# Edits to an antibody Fv against AlpA

The target was the putative DNA-binding transcriptional regulator AlpA from Micromonosporaceae.

Target sequence: MAVKSGALLGAHEIRIRLGNVSRQRAYQLTSRDGFPKPVADLAQGQVWLAADVDAWLAVHRPAVPG

Starting Fv, numbered sequentially along each chain: VH: QVQLQQSGPRLVRPSQTLSLTCAISGDSVTNSDIDWSWIRQSPSRGLEWLGRTLYDRFWLNDYAVSVKSRITVNPDTSRNQFTLQLNSVTPEDTALYYCAREKASEKNEKSWYFDYWGQGTLVTVSS VL: QSALTQPASVSGSPGQSITISCTGTSSDVGGGHGFNWYQQHPDKAPKVLLYEDSKRASGVSSRFSGSKSGNTASLTISGLQAEDQADYHCSSLTSKFLWVFGGGTKLTVL

A model of the two together, with the target as the first chain:
Amino acid sequence: MAVKSGALLGAHEIRIRLGNVSRQRAYQLTSRDGFPKPVADLAQGQVWLAADVDAWLAVHRPAVPG
Amino acid sequence: QVQLQQSGPRLVRPSQTLSLTCAISGDSVTNSDIDWSWIRQSPSRGLEWLGRTLYDRFWLNDYAVSVKSRITVNPDTSRNQFTLQLNSVTPEDTALYYCAREKASEKNEKSWYFDYWGQGTLVTVSS
Amino acid sequence: QSALTQPASVSGSPGQSITISCTGTSSDVGGGHGFNWYQQHPDKAPKVLLYEDSKRASGVSSRFSGSKSGNTASLTISGLQAEDQADYHCSSLTSKFLWVFGGGTKLTVL
């Protein structure tokens, strides 16, 4: 049973979704309090729902005072 | 070559806002591999990390628990700098303030350190 | 605010070896991000010596070495030299990515 690629983010996809970040930055971001929990924890790595990560990105934009 | 040049007032009255600026040369405040931090030093408490700003498509901030209610760290991409704003200061905020570049370890993985520091700004809070 | 525990001062003679300890709580070190060490001469900004417990920053002499056991890190300076007289600070990064520094150790070279 295949899952459509746009719905799930594996190790490579999570880095791209977060902004083409390094592995170290992805580790930092995915380890923060409030980052979505993975939906699967496979031998190859963790898997997230794209919708959960997108919701997190929409909420976690730091304000830049003008 | 990365250099961090600090500026800002050296005397601030109690209850006012302490505001310092760190200008970056040799790197960009939007460098997504780098976090930009403020650290202060006093004889009674030694070095004390205050907070950071970092760019990852969006700006993110982390602040030390002790100052979280009073601190803001702001990037300024047009001037390639970042600022510290500490509200409602008291004499206990008198310290030598540093900005610093926070870099991930070359190899990997789960380690960071401060490789470049500003020259330091001694801020006195007194009436 | 939490701080790592360091001795306030240590001293040694030229040529000797000295060790500075740095101890945190489980929450200080529980992120698994290692300990760092910084050297600070009078009127100067700190300079990184070691990161990840034992790795030397670029240009740092092999006389500086580090280790960790449990929640305690150690900085060892062998072949002590006059220019090693400085303040030494340890740090750790918590699991929430908050930095904690030690109180600093003043090394006197006699």

All structures and binding effects described here were predicted by computation, and none was measured.

1. Heavy-chain D56Y replaced a CDR-H2 aspartate that lay against target Val21. Predicted affinity was higher, and this variant became the parent. The tyrosine contacted target Leu18, Val21, Leu29 and Trp56 and hydrogen-bonded to the Leu18 backbone. This nonpolar patch probably suited an aromatic ring better than a carboxylate, which is costly to strip of water.

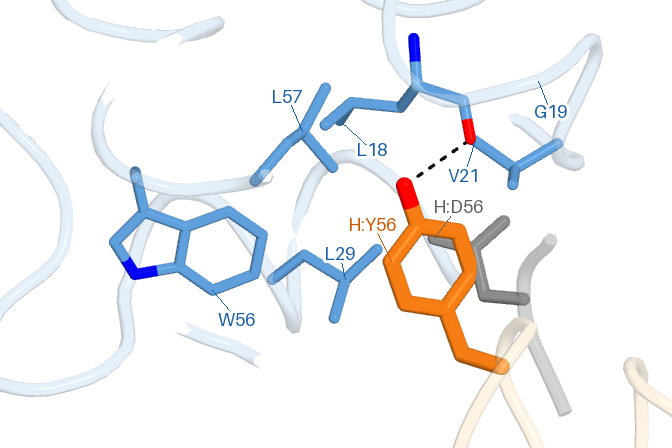
Heavy-chain D56Y, with the old side chain gray, the new one orange, and target residues including Leu18, Val21, Leu29 and Trp56 blue. These views use one predicted model apiece and draw its polar contacts as dashes; a bond that most other predictions lack is treated as absent in the text.

2. Heavy-chain L54F changed a CDR-H2 leucine resting on target Arg25. The predicted effect was neutral, and the parent was kept. The ring retained Arg25 and also reached target Gln28, apparently too small an addition to matter.

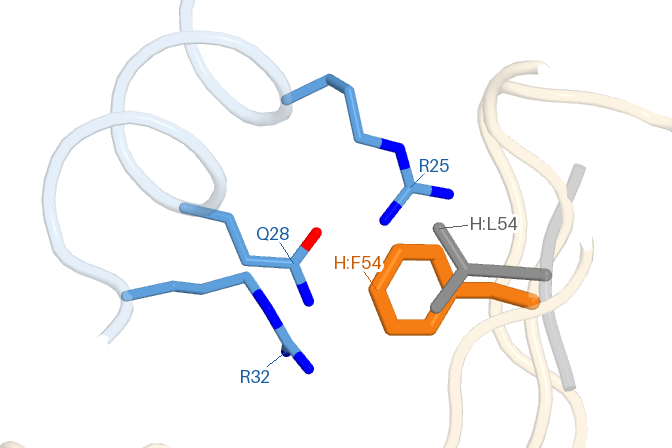
Heavy-chain L54F beside target Arg25, Gln28 and Arg32.

3. Heavy-chain R57K in CDR-H2 was paired with light-chain G31R in CDR-L1. The arginine had only grazed target Leu57, and the glycine target Tyr27. The pair was predicted to weaken binding and was dropped. The lysine brushed target Leu18, Gly19 and Arg61, while the new arginine found no lasting partner. Such marginal contacts did not explain the loss.

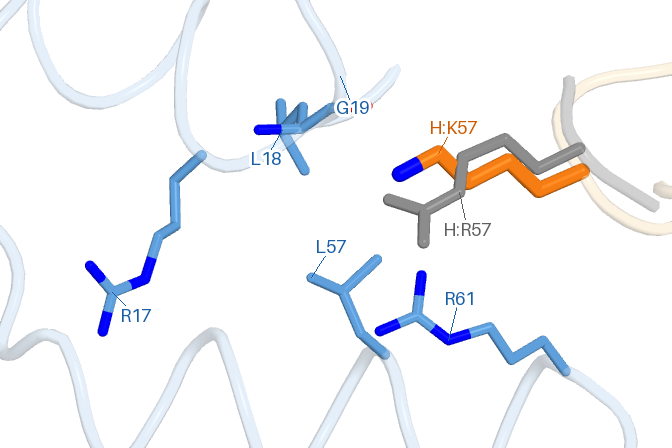
Heavy-chain R57K with target Leu18, Gly19, Leu57 and Arg61.

4. Heavy-chain D33W in CDR-H1 came with heavy-chain W112S in CDR-H3. The aspartate had skimmed target Ser22 and Arg25, whereas the tryptophan lay against target Gln24, Tyr27 and Gln28. Predicted affinity was lower, so neither edit was kept. Both new residues made only faint contact, and the Fv shifted, drawing heavy-chain Tyr56 away from target Leu18 and Trp56 and onto Arg25. Losing the broad CDR-H3 ring was a plausible cause, although the added CDR-H1 bulk could have contributed.

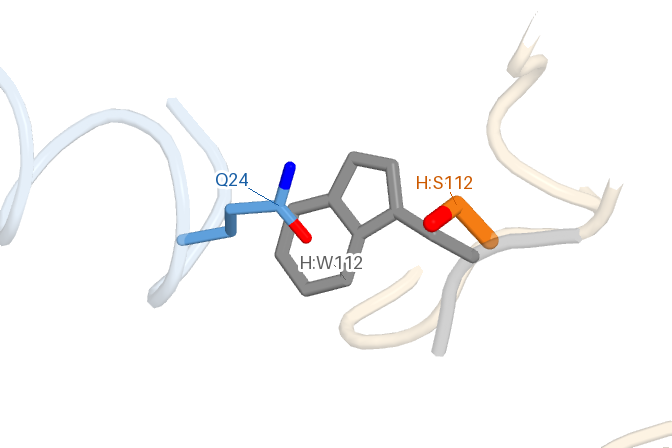
Heavy-chain W112S near target Gln24, with the parent laid onto the new pose.

5. Heavy-chain L60Q altered a CDR-H2 leucine that leaned on target Arg32. The edit was predicted to destabilize the complex, and the parent stood. The glutamine hydrogen-bonded to Arg32, but in this setting a single polar bond may not have repaid the lost nonpolar packing.

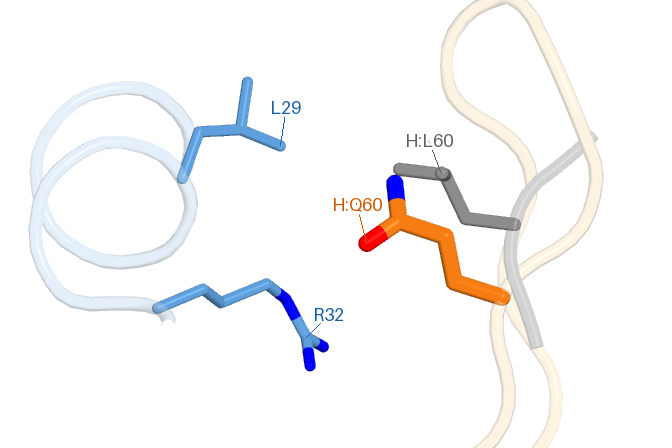
Heavy-chain L60Q beside target Leu29 and Arg32.

6. Light-chain G31R, on its own, replaced the glycine that grazed target Tyr27. Predicted affinity was essentially unchanged, and the edit was set aside. The arginine again had no persistent target contact. Its neutrality here pointed to heavy-chain R57K as the likelier liability in variant 3.

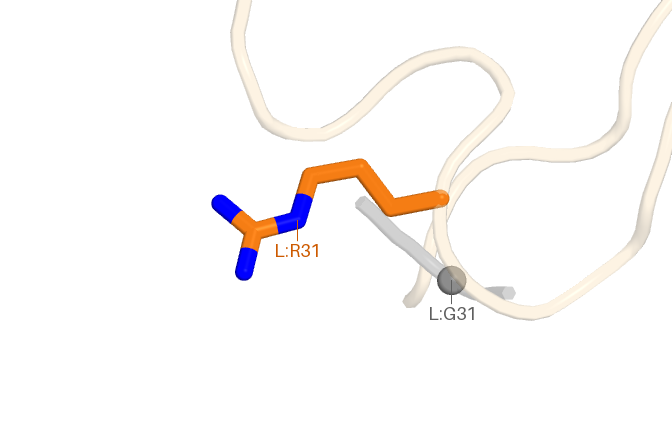
Light-chain G31R, with the parent laid onto the new pose and no target residue near enough to draw.

7. Heavy-chain N61R exchanged a CDR-H2 asparagine in light contact with target Arg32. It was predicted neither to strengthen nor to weaken binding and was not retained. The arginine made equally slight contact, suggesting that its extra length and charge went largely unused.

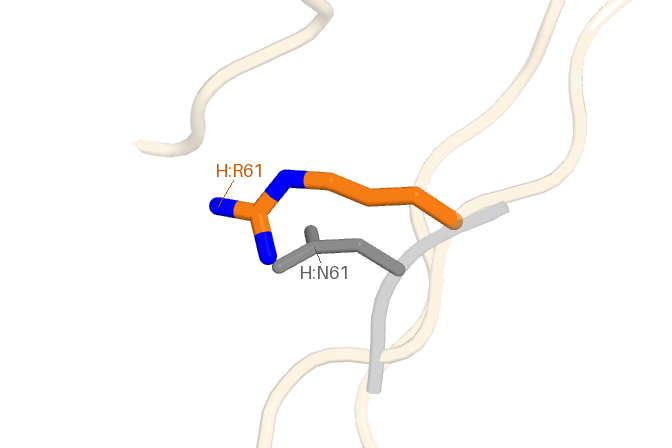
Heavy-chain N61R, with no target residue near enough to draw.

8. Heavy-chain R57F removed the arginine that brushed target Leu57. The predicted effect was negative, leaving the parent in place. The phenylalanine settled against target Leu18 and Gly19, so added packing alone was evidently not enough. Since the lysine variant had also fared worse, the reach or hydrogen-bonding geometry of arginine may have mattered, though the parent's contacts did not show it.

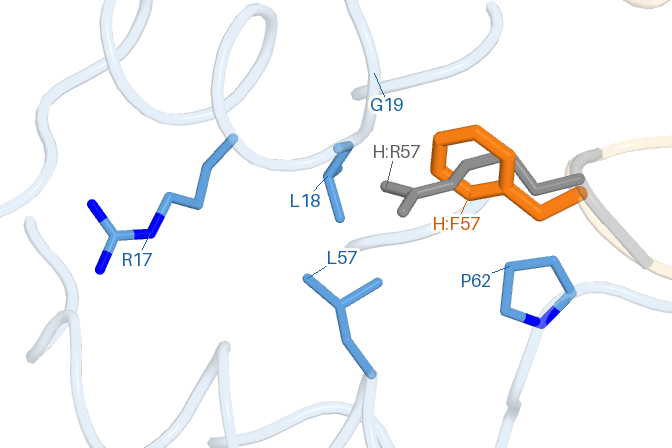
Heavy-chain R57F with target Arg17, Leu18, Gly19 and Leu57.

9. Heavy-chain L54F was combined with heavy-chain E109P in CDR-H3. The leucine had rested on target Arg25, and the glutamate had scarcely reached target Gln24. Together they were predicted to stabilize the complex, and both entered the parent. Phe54 now spanned target Arg25, Gln28, Leu29 and Arg32, while Pro109 fitted against target Arg23 and Gln24. Elsewhere, heavy-chain Asp33 gained a hydrogen bond to target Ser22, and heavy-chain Trp112 lost its packing with target Tyr27. Because L54F alone had been neutral, the gain presumably came from the proline or the combination. Proline restricts the backbone and may have set the loop so that the ring could seat more fully.

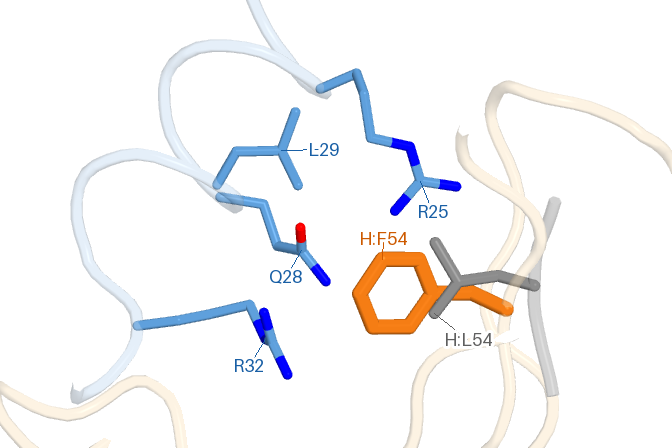
Heavy-chain L54F among target Arg25, Gln28, Leu29 and Arg32.

10. Heavy-chain L60Q was made in this new parent, where the leucine only skimmed target Leu29, Arg32 and His60. Predicted affinity was higher, and the edit was carried forward. The glutamine hydrogen-bonded to both Arg32 and His60, and heavy-chain Arg57 gained bonds to the backbone of target Leu57 and His60. Compared with variant 5, there was less packing to surrender and another polar partner to gain, which probably explained the reversal.

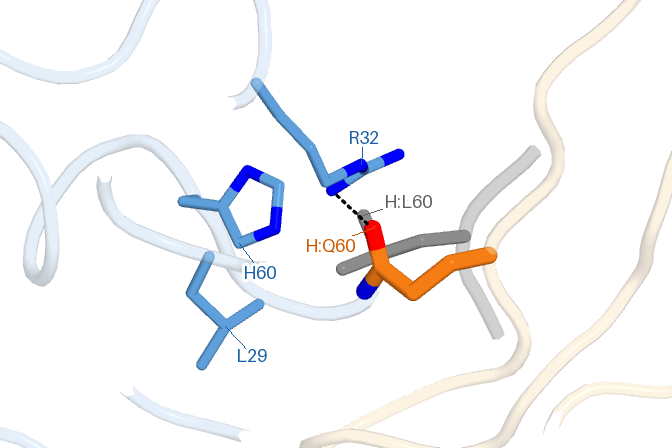
Heavy-chain L60Q with target Leu29, Arg32 and His60.

11. Heavy-chain F58Q replaced a CDR-H2 ring lying across target His60, Arg61 and Pro62. Predicted affinity stayed about level, and the parent was retained. The glutamine hydrogen-bonded to the Arg61 backbone, heavy-chain Arg57 traded target Leu57 for Pro62 and Ala63, and heavy-chain Gln60 lost its bond to target Arg32. Gains and losses seemed to cancel.

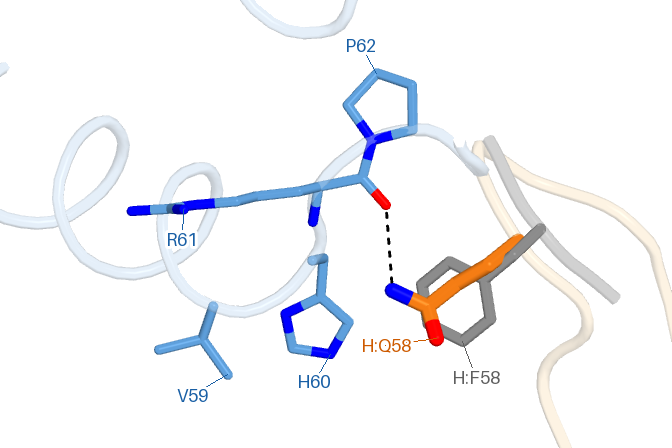
Heavy-chain F58Q beside target Val59, His60, Arg61 and Pro62.

12. Heavy-chain F54D and P109S changed the ring covering target Arg25, Gln28, Leu29 and Arg32 and the proline against target Arg23 and Gln24. Predicted affinity was far lower, and the variant was discarded. No reliable bound arrangement emerged, so new contacts could not be assigned. Replacing a broad ring with a short charged group and loosening CDR-H3 could each have been costly.

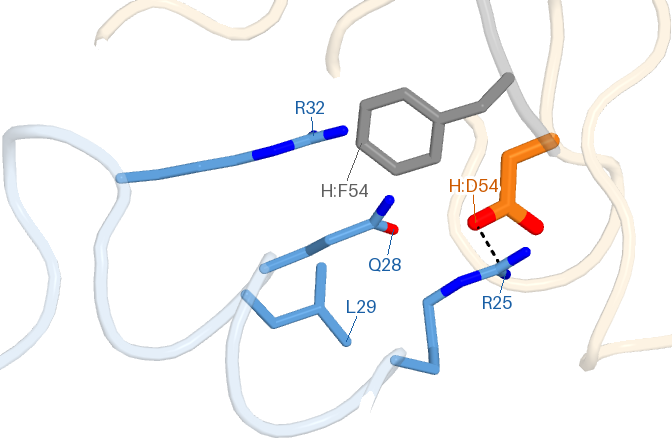
Heavy-chain F54D with target Arg25, Gln28, Leu29 and Arg32.

13. Light-chain G31R replaced a glycine whose backbone, in the current parent, hydrogen-bonded to target Tyr27. The predicted effect was positive, and the variant became the parent. The arginine still held no consistent contact with the target, so the contacts did not explain why an edit that was neutral in variant 6 helped here.

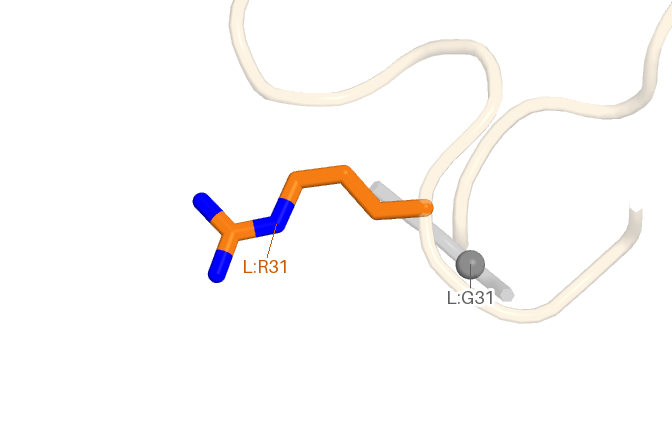
Light-chain G31R, with the parent overlaid on the new pose and no target residue close enough to show.

14. Heavy-chain Y56H was joined by light-chain F97M in CDR-L3. The tyrosine had contacted target Leu18, Val21, Leu29, Trp56 and His60, and the phenylalanine target Tyr27, Gln28 and Ser31. The edits were predicted to weaken binding and were not kept. Methionine preserved the phenylalanine's partners, but histidine retained only Leu29 and the hydrogen bond to the Leu18 backbone. Light-chain Lys96 also lost its salt bridge to target Asp33. Poorer coverage of the nonpolar patch was a likely cause, though neither edit was tested alone.

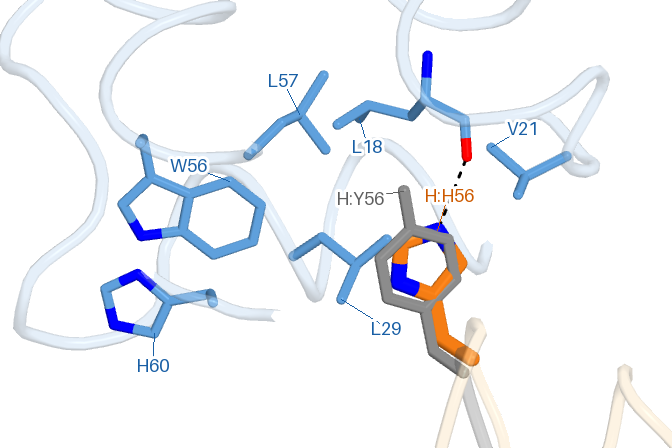
Heavy-chain Y56H among target Leu18, Val21, Leu29, Trp56 and His60.

15. Heavy-chain F54L and light-chain F97H replaced two rings, the first on target Arg25, Gln28, Leu29 and Arg32, the second on target Tyr27, Gln28 and Ser31. This variant was predicted to destabilize the complex, and the parent remained. Leucine kept only Arg32 and histidine only Gln28, while heavy-chain Trp112 lost its packing against target Gln28. Thinner coverage of this target helix probably caused the loss, but the share of each edit was unresolved.

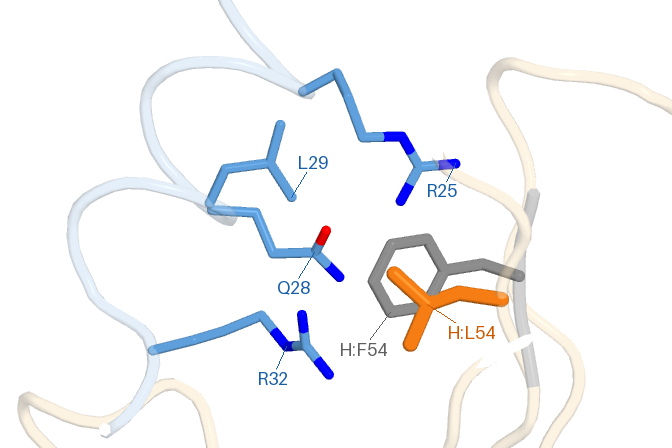
Heavy-chain F54L beside target Arg25, Gln28, Leu29 and Arg32.

The best design was variant 13, which carried heavy-chain L54F, D56Y, L60Q and E109P with light-chain G31R. Its predicted affinity was far higher than that of the starting Fv, and its interface was modelled with confidence.

Final sequence: VH: QVQLQQSGPRLVRPSQTLSLTCAISGDSVTNSDIDWSWIRQSPSRGLEWLGRTFYYRFWQNDYAVSVKSRITVNPDTSRNQFTLQLNSVTPEDTALYYCAREKASEKNPKSWYFDYWGQGTLVTVSS VL: QSALTQPASVSGSPGQSITISCTGTSSDVGRGHGFNWYQQHPDKAPKVLLYEDSKRASGVSSRFSGSKSGNTASLTISGLQAEDQADYHCSSLTSKFLWVFGGGTKLTVL

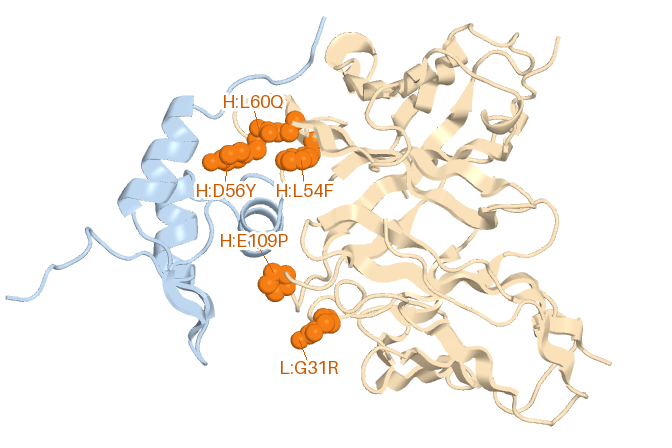
The final complex, with the target pale blue, the Fv pale orange and side chains that differ from the start as orange spheres.

The predictions favored aromatic coverage of the target from Arg23 to Arg32 and of the adjoining Leu18, Val21 and Trp56 patch. Heavy-chain Tyr56, combining packing with a hydrogen bond to the target backbone, had the clearest support. Heavy-chain Phe54, Pro109 and Trp112 and light-chain Phe97 covered the helix, although the evidence for their value came from paired edits. Around this core, the predictions preferred arginine at heavy-chain 57 and, once it could reach both target Arg32 and His60, glutamine at heavy-chain 60. Heavy-chain 58 and 61 tolerated the substitutions tried. Salt bridges from heavy-chain Asp35 and Asp62 to target Arg25 and Arg32, and from light-chain Lys96 to target Asp33, were present in the final model but never tested by an edit. The predictions disfavored variants that put smaller or more polar side chains in place of the core rings, and they favored heavy-chain L60Q and light-chain G31R only after other edits were in place.